Mutating a minibinder against the transcriptional regulator MraZ

The target was MraZ from an unclassified member of the Acidobacteriota: MSVEFYGTREITVDGAGRVKLPSAFRREFEINGFGSDVVVAYRELNGQGFMMLYPRGVWKRILEHVSEVPDLTALDVEAMRRRLNRWSEIASMDKQGRIMLPKRFTEKAGLAAGSEAALVGSGNRIEVWQLALCDKTVDETALDDEKIAAVLNYK

The starting binder was a three-helix design of 68 residues: GREAIHALFARVRDLREAFQRRRESEGRPPTEAETDELYDLINDIYEAAYENGNADEELAEFRAFVAQ

Predicted starting complex, target first:
């Protein structure tokens, strides 16, 4: 599987709390034969919340490979899987490319209906940021949880 | 091009004015379908700006347009 999401697109969160994937990102789903299921994962970086959108098959492989992260014990592997599942939800992309963002995540990320958002392609995922915070966060590169990042970027 | 994306600005204005008139005459907010049309149009503007290769300029103009 060679899924690669690149580039940044600005969009507006609609009145129902959905984001519409731009055509460039939708084409990547089509090229790779992904279905409509999308995992919406929530994380914080330096106290600022954002979401990660993964095709479901990509997320499944991430969870399957948690045990391959260096320095995780067997107990840490199970705790990691539980945490990753707790901070994610499955959404379905509709025929027009809209994905419903979980309200508990949009409230934490400052992405209420009508908000401007940046969709940032980042390898096997699309990140969703409040637009005003995106440029600042990209330039502030301190990674606060290297082990979680290693799990999320499995080979 | 640029003329096409600026036509979309006018359509956003027209829709917002129509929603305002209906709210005043009928006392109701836009329906979900009407709201979806507005946001789809706004996101069409965002996508067109990137396809034209001048997104920074076009989106700055759009933001100024909607702030009026």
């Amino acid at each position: 599987m060679s899924v690669e999401f690149y580039g940044t697109r600005e969009i507006t969160v609609d009145g129902a709390g959905r984001v519409k994937l731009p055509s460039a990102f939708r084409r990547e789903f089509e090229i790779n034969g992904f279905g409509s299921d999308v995992v919406v994962a929530y994380r914080e970086l330096n106290g600022q919340g954002f979401m990660m959108l993964y095709p479901r098959g990509v997320w499944k492989r991430i969870l399957e490979h948690v045990s391959e992260v260096p320095d995780l014990t067997a107990l840490d592997v199970e705790a990691m899987r539980r945490r990753l599942n707790r901070w994610s939800e499955i959404a379905s992309m509709d025929k027009q490319g809209r994905i419903m963002l979980p309200k508990r995540f949009t409230e934490k990320a400052g992405l209420a209906a009508g908000s401007e958002a940046a969709l940032v392609g980042s390898g096997n995922r699309i990140e969703v940021w409040q637009l005003a915070l995106c440029d600042k966060t990209v330039d502030e590169t301190a990674l606060d949880d290297e082990k979680i990042a290693a799990v999320l970027n499995y080979k | 091009g640029r003329e096409a994306i600026h036509a979309l600005f006018a359509r956003v204005r027209d829709l917002r004015e129509a929603f305002q008139r209906r709210r005043e005459s009928e006392g109701r907010p836009p329906t979900e379908a009407e709201t979806d049309e507005l946001y789809d149009l706004i996101n069409d503007i965002y996508e067109a700006a990137y396809e034209n290769g001048n997104a920074d300029e076009e989106l700055a103009e759009f933001r100024a347009f909607v702030a009026q």

The site lay mostly on MraZ strands, taking in Thr8 through Gly15, Arg18, Lys20, Arg98, Gly114 and Glu116, and ran past Pro22 to a helix bearing Ser23, Ala24 and Arg27. All structures and effects on binding described here were computed, not measured. Each step mutated the baseline, meaning the best binder up to that point.

The first step changed aspartate 40 to glutamine in helix 2 and arginine 63 to leucine in helix 3. Neither had assignable contacts, since the starting binder could not be placed reliably on MraZ. The variant ranked worse and was dropped. Its placement was also uncertain, leaving no structural explanation.

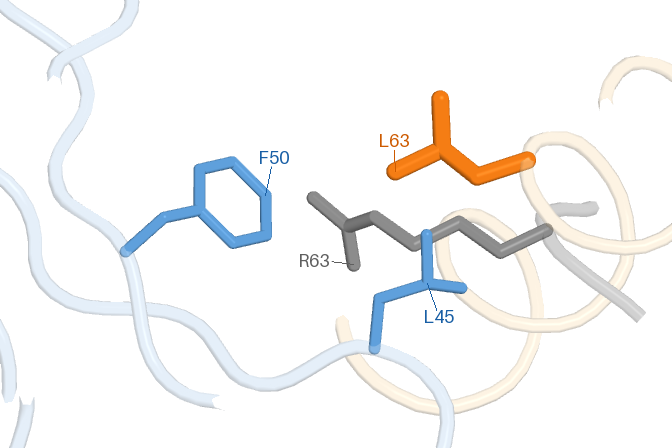
Arginine 63 to leucine near target Leu45 and Phe50, with the old binder overlaid on the new pose; close-ups show old side chains in gray, new ones in orange and target residues in blue. The close-ups each come from a single predicted structure, whose polar contacts are dashed; the text counts only contacts that most of the models share.

Next came tyrosine 46 to lysine in helix 2, again with no known prior contacts. This ranked far better and became the baseline. The binder now had a defined position, with Lys46 lying against target Glu10 and Ile11, forming salt bridges to Glu10 and Glu116, and hydrogen bonding to Thr12. A flexible, positive side chain probably suited this acidic patch as a neutral ring could not.

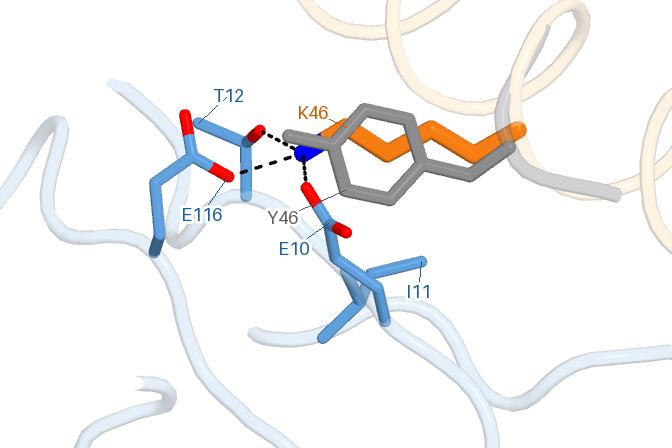
Tyrosine 46 to lysine, with target Glu10, Ile11, Thr12 and Glu116.

Aspartate 36 to valine was then paired with tyrosine 50 to glutamate. Asp36 had formed a salt bridge with target Arg18, close to the like charge of Asp14. Tyr50 had rested on target Arg9 and Glu10, hydrogen bonding to the latter's backbone. Predicted affinity was far lower, and the baseline stood. No reliable placement remained. Losing the bridge, losing the ring or bringing an acid near Glu10 could each have contributed.

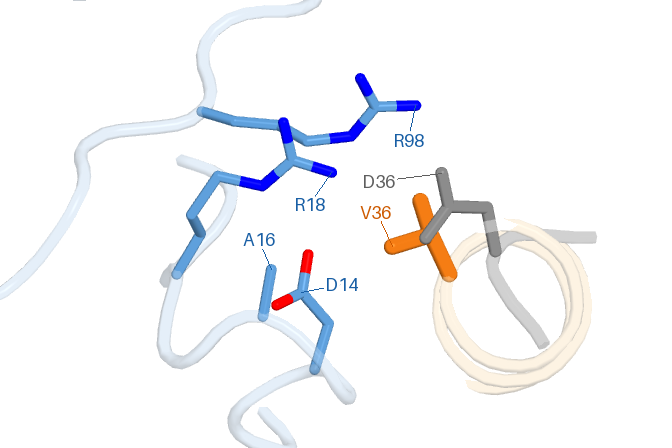
Aspartate 36 to valine, with target Asp14, Ala16, Arg18 and Arg98.

Another step changed glutamate 47 to methionine and tyrosine 50 to methionine. Glu47 had hydrogen bonded to the side chain and backbone of target Ser23, while Tyr50 lay over target Arg9 and Glu10. The pair was predicted to be strongly deleterious and was discarded. The binder again lacked a dependable pose, perhaps because methionine could not replace either residue's hydrogen bonding.

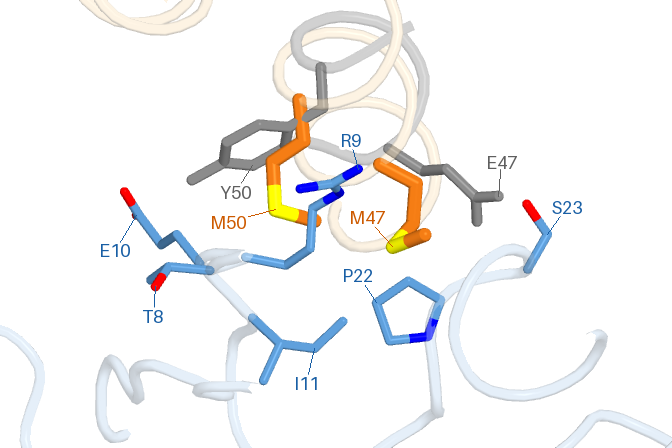
Tyrosine 50 to methionine and glutamate 47 to methionine, overlaid on the earlier pose, with target Thr8 through Ile11, Pro22 and Ser23.

Proline 30 to leucine, in a loop without lasting target contact, was tried with glutamate 47 to aspartate, beside target Ser23. The result was superior by the score, and both were kept. Asp47 retained the hydrogen bonds and settled against target Pro22 and Ser23. Binder Asp40 gained a salt bridge to target Lys20, and binder Glu51 met Ser23 and paired with Arg27, although Lys46 eased off target Ile11. The shorter acid may have seated the helix more closely, but its effect was not isolated.

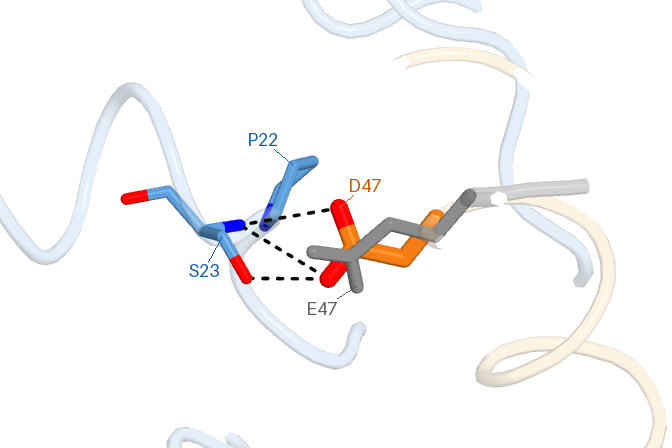
Glutamate 47 to aspartate, with target Pro22 and Ser23.

The following mutations were aspartate 44 to alanine and glutamate 51 to aspartate. Asp44 had bridged to target Lys20, and Glu51 had reached target Ser23 and Arg27. This variant ranked worse and was set aside. Asp51 still paired with Arg27 but left Ser23, while Lys20 lost its bridges to binder positions 44 and 40. Both missing charge and shorter reach were plausible costs.

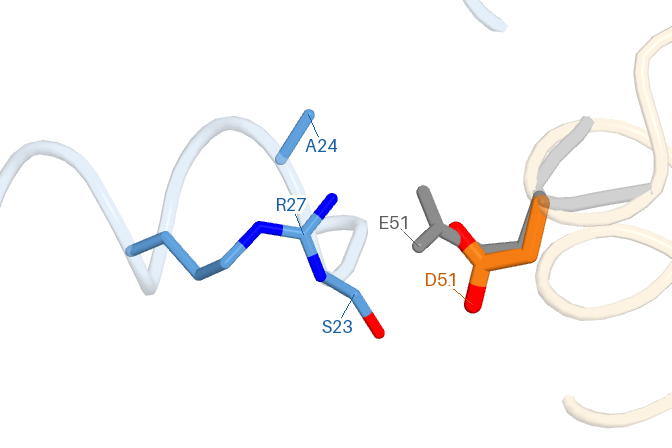
Glutamate 51 to aspartate, with target Ser23, Ala24 and Arg27.

Tyrosine 39 to phenylalanine was tested alone. The tyrosine had lain across target Thr12, Asp14, Gly15 and Gly114. The mutation was predicted to be about neutral, so the baseline stayed. Phe39 covered the same residues, suggesting that the hydroxyl added little. Glycines leave backbone exposed, offering a surface that either flat ring can cover.

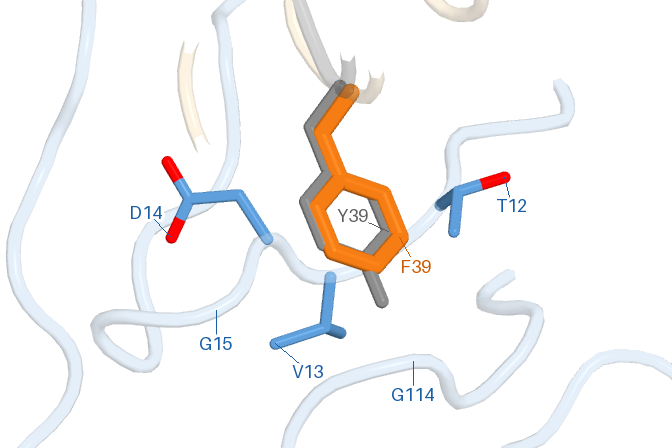
Tyrosine 39 to phenylalanine, with target Thr12 through Gly15 and Gly114.

Leucine 15 to glutamine in helix 1 accompanied aspartate 36 to glutamate. Leu15 had no regular partner on MraZ, whereas Asp36 bridged to target Arg18 near Asp14. Predicted affinity was higher, and both mutations entered the baseline. Gln15 stayed out of contact, and Glu36 kept the bridge without crowding Asp14, so relief of repulsion was a possible reason. Binder Phe9 also came against target Glu10, while the bridges from binder Asp40 to Lys20 and binder Arg63 to Glu10 disappeared.

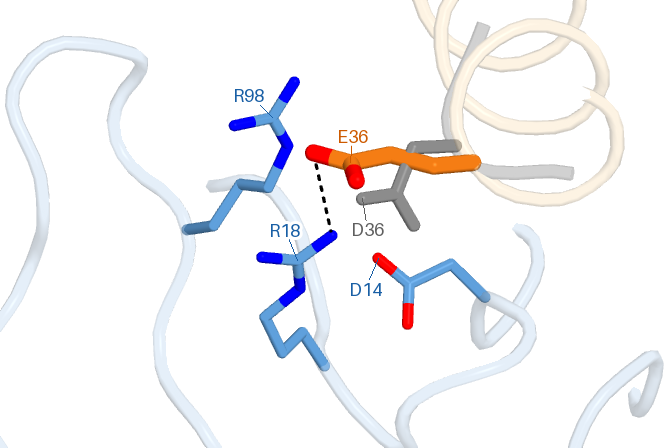
Aspartate 36 to glutamate, with target Asp14, Arg18 and Arg98.

The next step changed arginine 16 to lysine and aspartate 44 to glutamate. Arg16 had hydrogen bonded to the backbone of target Gly114 and bridged to Glu116, while Asp44 paired with target Lys20. Together they were predicted to destabilize the complex, and neither was kept. Both new residues lacked steady contacts, and at target Glu10 the binder's Arg63 bridge returned as its Phe9 contact went. Side-chain geometry apparently mattered even with charge preserved.

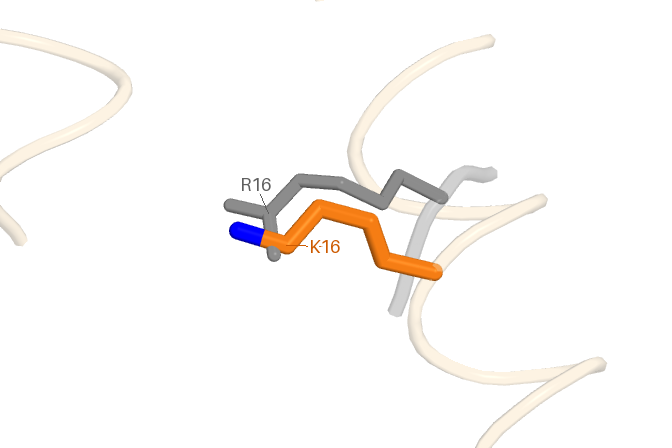
Arginine 16 to lysine, with the old binder overlaid on the new pose and no target residue near enough to draw.

Aspartate 44 to glutamate was also combined with aspartate 40 to serine. In the baseline these acids paired with target Lys20 and Arg98, respectively. The variant was inferior by the score and was dropped. Neither replacement held its partner, binder Glu36 came near the like charge of target Asp14, and binder Arg63 again took over from Phe9 at Glu10. Glutamate at 44 had again missed Lys20, suggesting that aspartate's length fitted better.

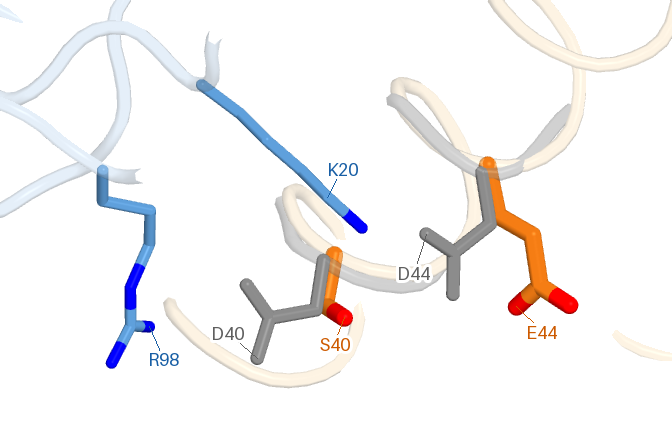
Aspartate 40 to serine and aspartate 44 to glutamate, with target Lys20 and Arg98.

Threonine 35 to serine came with tyrosine 39 to glutamate. Thr35 had only grazed target Gly15, while Tyr39 covered target Thr12, Asp14, Gly15 and Gly114. The design ranked far worse, leaving the baseline unchanged. Ser35 made no lasting contact. Glu39 touched Asp14 and hydrogen bonded to the Gly15 backbone, but gave up the broader packing. Binder Phe9 also lost its contact, and regained bridges from binder Asp40 and Arg63 did not compensate. Replacing a ring with an acid beside Asp14 was the likeliest cost.

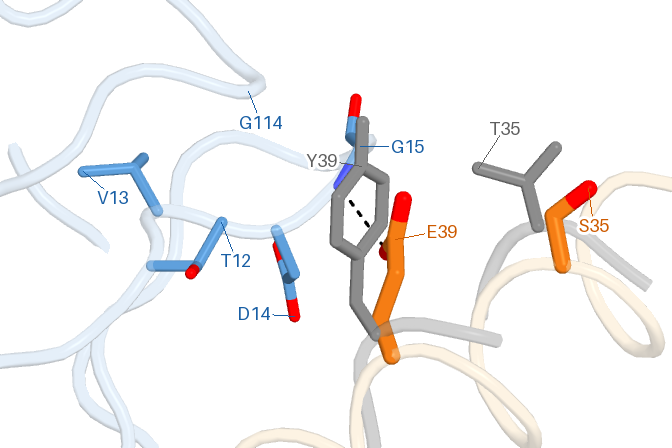
Tyrosine 39 to glutamate and threonine 35 to serine, with target Thr12 through Gly15 and Gly114.

One step combined glutamate 34 to glutamine, tyrosine 39 to phenylalanine and alanine 67 to arginine. Only Tyr39 had consistently touched MraZ, over the same glycine patch. The set was predicted to stabilize the complex and was carried forward. Phe39 preserved that packing, and neither Gln34 nor Arg67 found a steady partner. These contacts did not explain the gain, particularly as phenylalanine alone had made little difference.

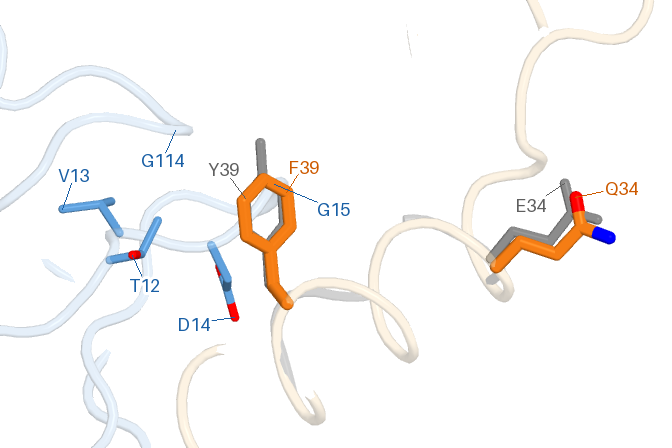
Tyrosine 39 to phenylalanine and glutamate 34 to glutamine, with target Thr12 through Gly15 and Gly114.

Glutamate 36 to valine was then joined by phenylalanine 39 to tyrosine. Glu36 by now bridged to target Arg18 and Arg98, and Phe39 lay on the glycine patch. Predicted affinity was much lower, and the baseline held. Tyr39 kept the ring's contacts, but Val36 merely brushed Arg18, and binder Phe9 and Arg13 came away from target Glu10 and Glu116, respectively. Since the rings had earlier been interchangeable, the lost acid was the more probable cause.

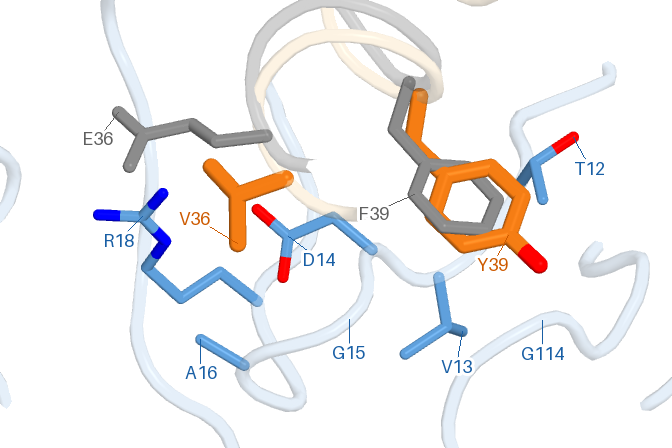
Phenylalanine 39 to tyrosine and glutamate 36 to valine, with target Thr12 through Ala16, Arg18 and Gly114.

Next were the binder mutations aspartate 14 to glutamate, asparagine 43 to tryptophan and glutamate 58 to proline. Of these, only Asn43 had engaged the target, by a hydrogen bond to the Thr12 backbone. The variant ranked about the same and was not adopted. Trp43 kept that bond and spread over target Ile11, Asp14, Arg18, Val19, Lys20 and Arg98, while the other new residues remained out of contact. Binder Arg16 moved against target Gly114, but Phe39 lost target Gly15. The added packing may have been offset by that loss or by proline straining helix 3.

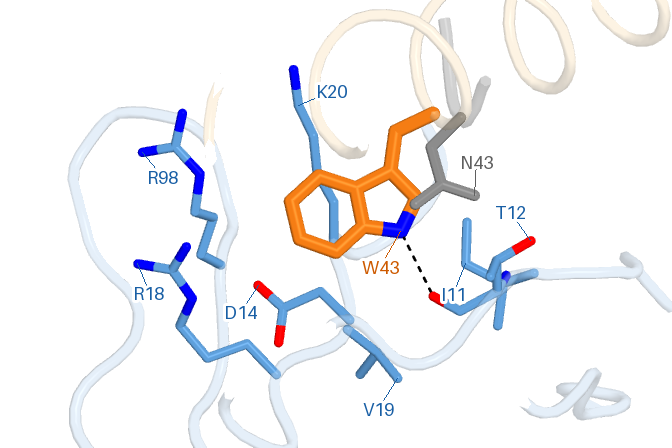
Asparagine 43 to tryptophan, with target Ile11, Thr12, Asp14, Arg18 through Lys20 and Arg98.

Asparagine 43 to tryptophan recurred with glutamate 17 to leucine and aspartate 40 to serine. Asn43 had bonded to target Thr12, Glu17 had no stable contact, and Asp40 had bridged to target Arg98. This combination was far inferior by the score and was rejected. Trp43 packed as before, but Leu17 and Ser40 had no partners, and binder Phe9, Arg13 and Phe39 each lost some packing. Serine at 40 had appeared in another losing variant, pointing tentatively to the missing Arg98 bridge.

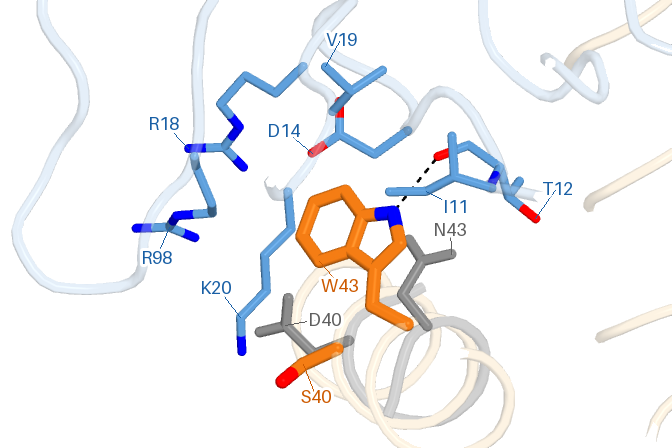
Asparagine 43 to tryptophan and aspartate 40 to serine, with target Ile11, Thr12, Asp14, Arg18 through Lys20 and Arg98.

Glutamate 36 to arginine was paired with lysine 46 to methionine. Glu36 had bridged to target Arg18 and Arg98, and Lys46 had engaged target Glu10, Ile11, Thr12 and Glu116. The pair was predicted to be severely deleterious and was not kept. The binder could no longer be placed with confidence. Arg36 presumably faced like charges, and Met46 could not pair with the acids, though their separate costs were unknown.

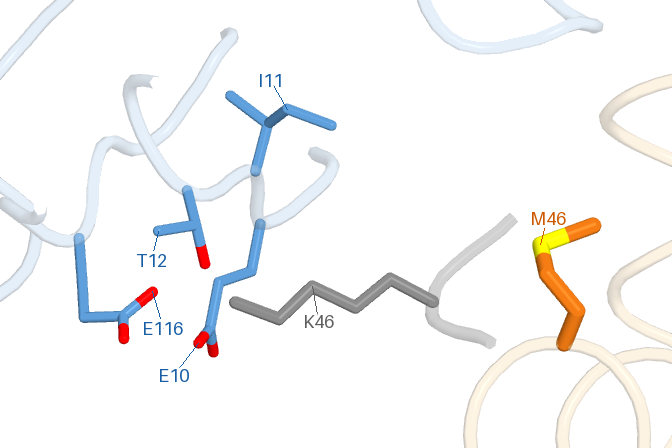
Lysine 46 to methionine, overlaid on the earlier pose, with target Glu10, Ile11, Thr12 and Glu116.

The best design overall was this: GREAIHALFARVRDQREAFQRRRESEGRPLTEAQTEELFDLINDIKDAAYENGNADEELAEFRAFVRQ

It carried Gln15, Leu30, Gln34, Glu36, Phe39, Lys46, Asp47 and Arg67, ranked far better than the start, and had a confidently predicted interface.

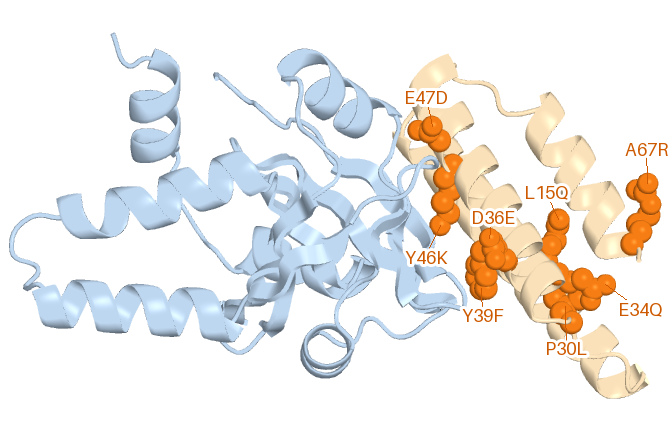
The final complex, with MraZ in pale blue, the binder in pale orange and side chains differing from the start as orange spheres.

The predictions favored a binder whose helix 2 matched the charges of MraZ patch by patch. The clearest preference was for lysine at 46, between target Glu10 and Glu116. Acids suited the basic patches: Glu36 for target Arg18 and Arg98, Asp40 for Arg98, Asp44 for Lys20 and Glu51 for Arg27. An aromatic ring at 39 covered the target glycines, Tyr50 lay along target Arg9 and Glu10, and Asn43 and Asp47 hydrogen bonded to target Thr12 and Ser23. From helix 1, Phe9, Arg13 and Arg16 added support around target Glu10, Gly114 and Glu116.

The predictions disfavored variants that removed or reversed the helix 2 interface charges, lost the rings at 39 or 50, or carried glutamate at 44 or lysine at 16, and they showed no gain from extra bulk at 43. Because those mutations came in combinations, their individual effects remained inferences.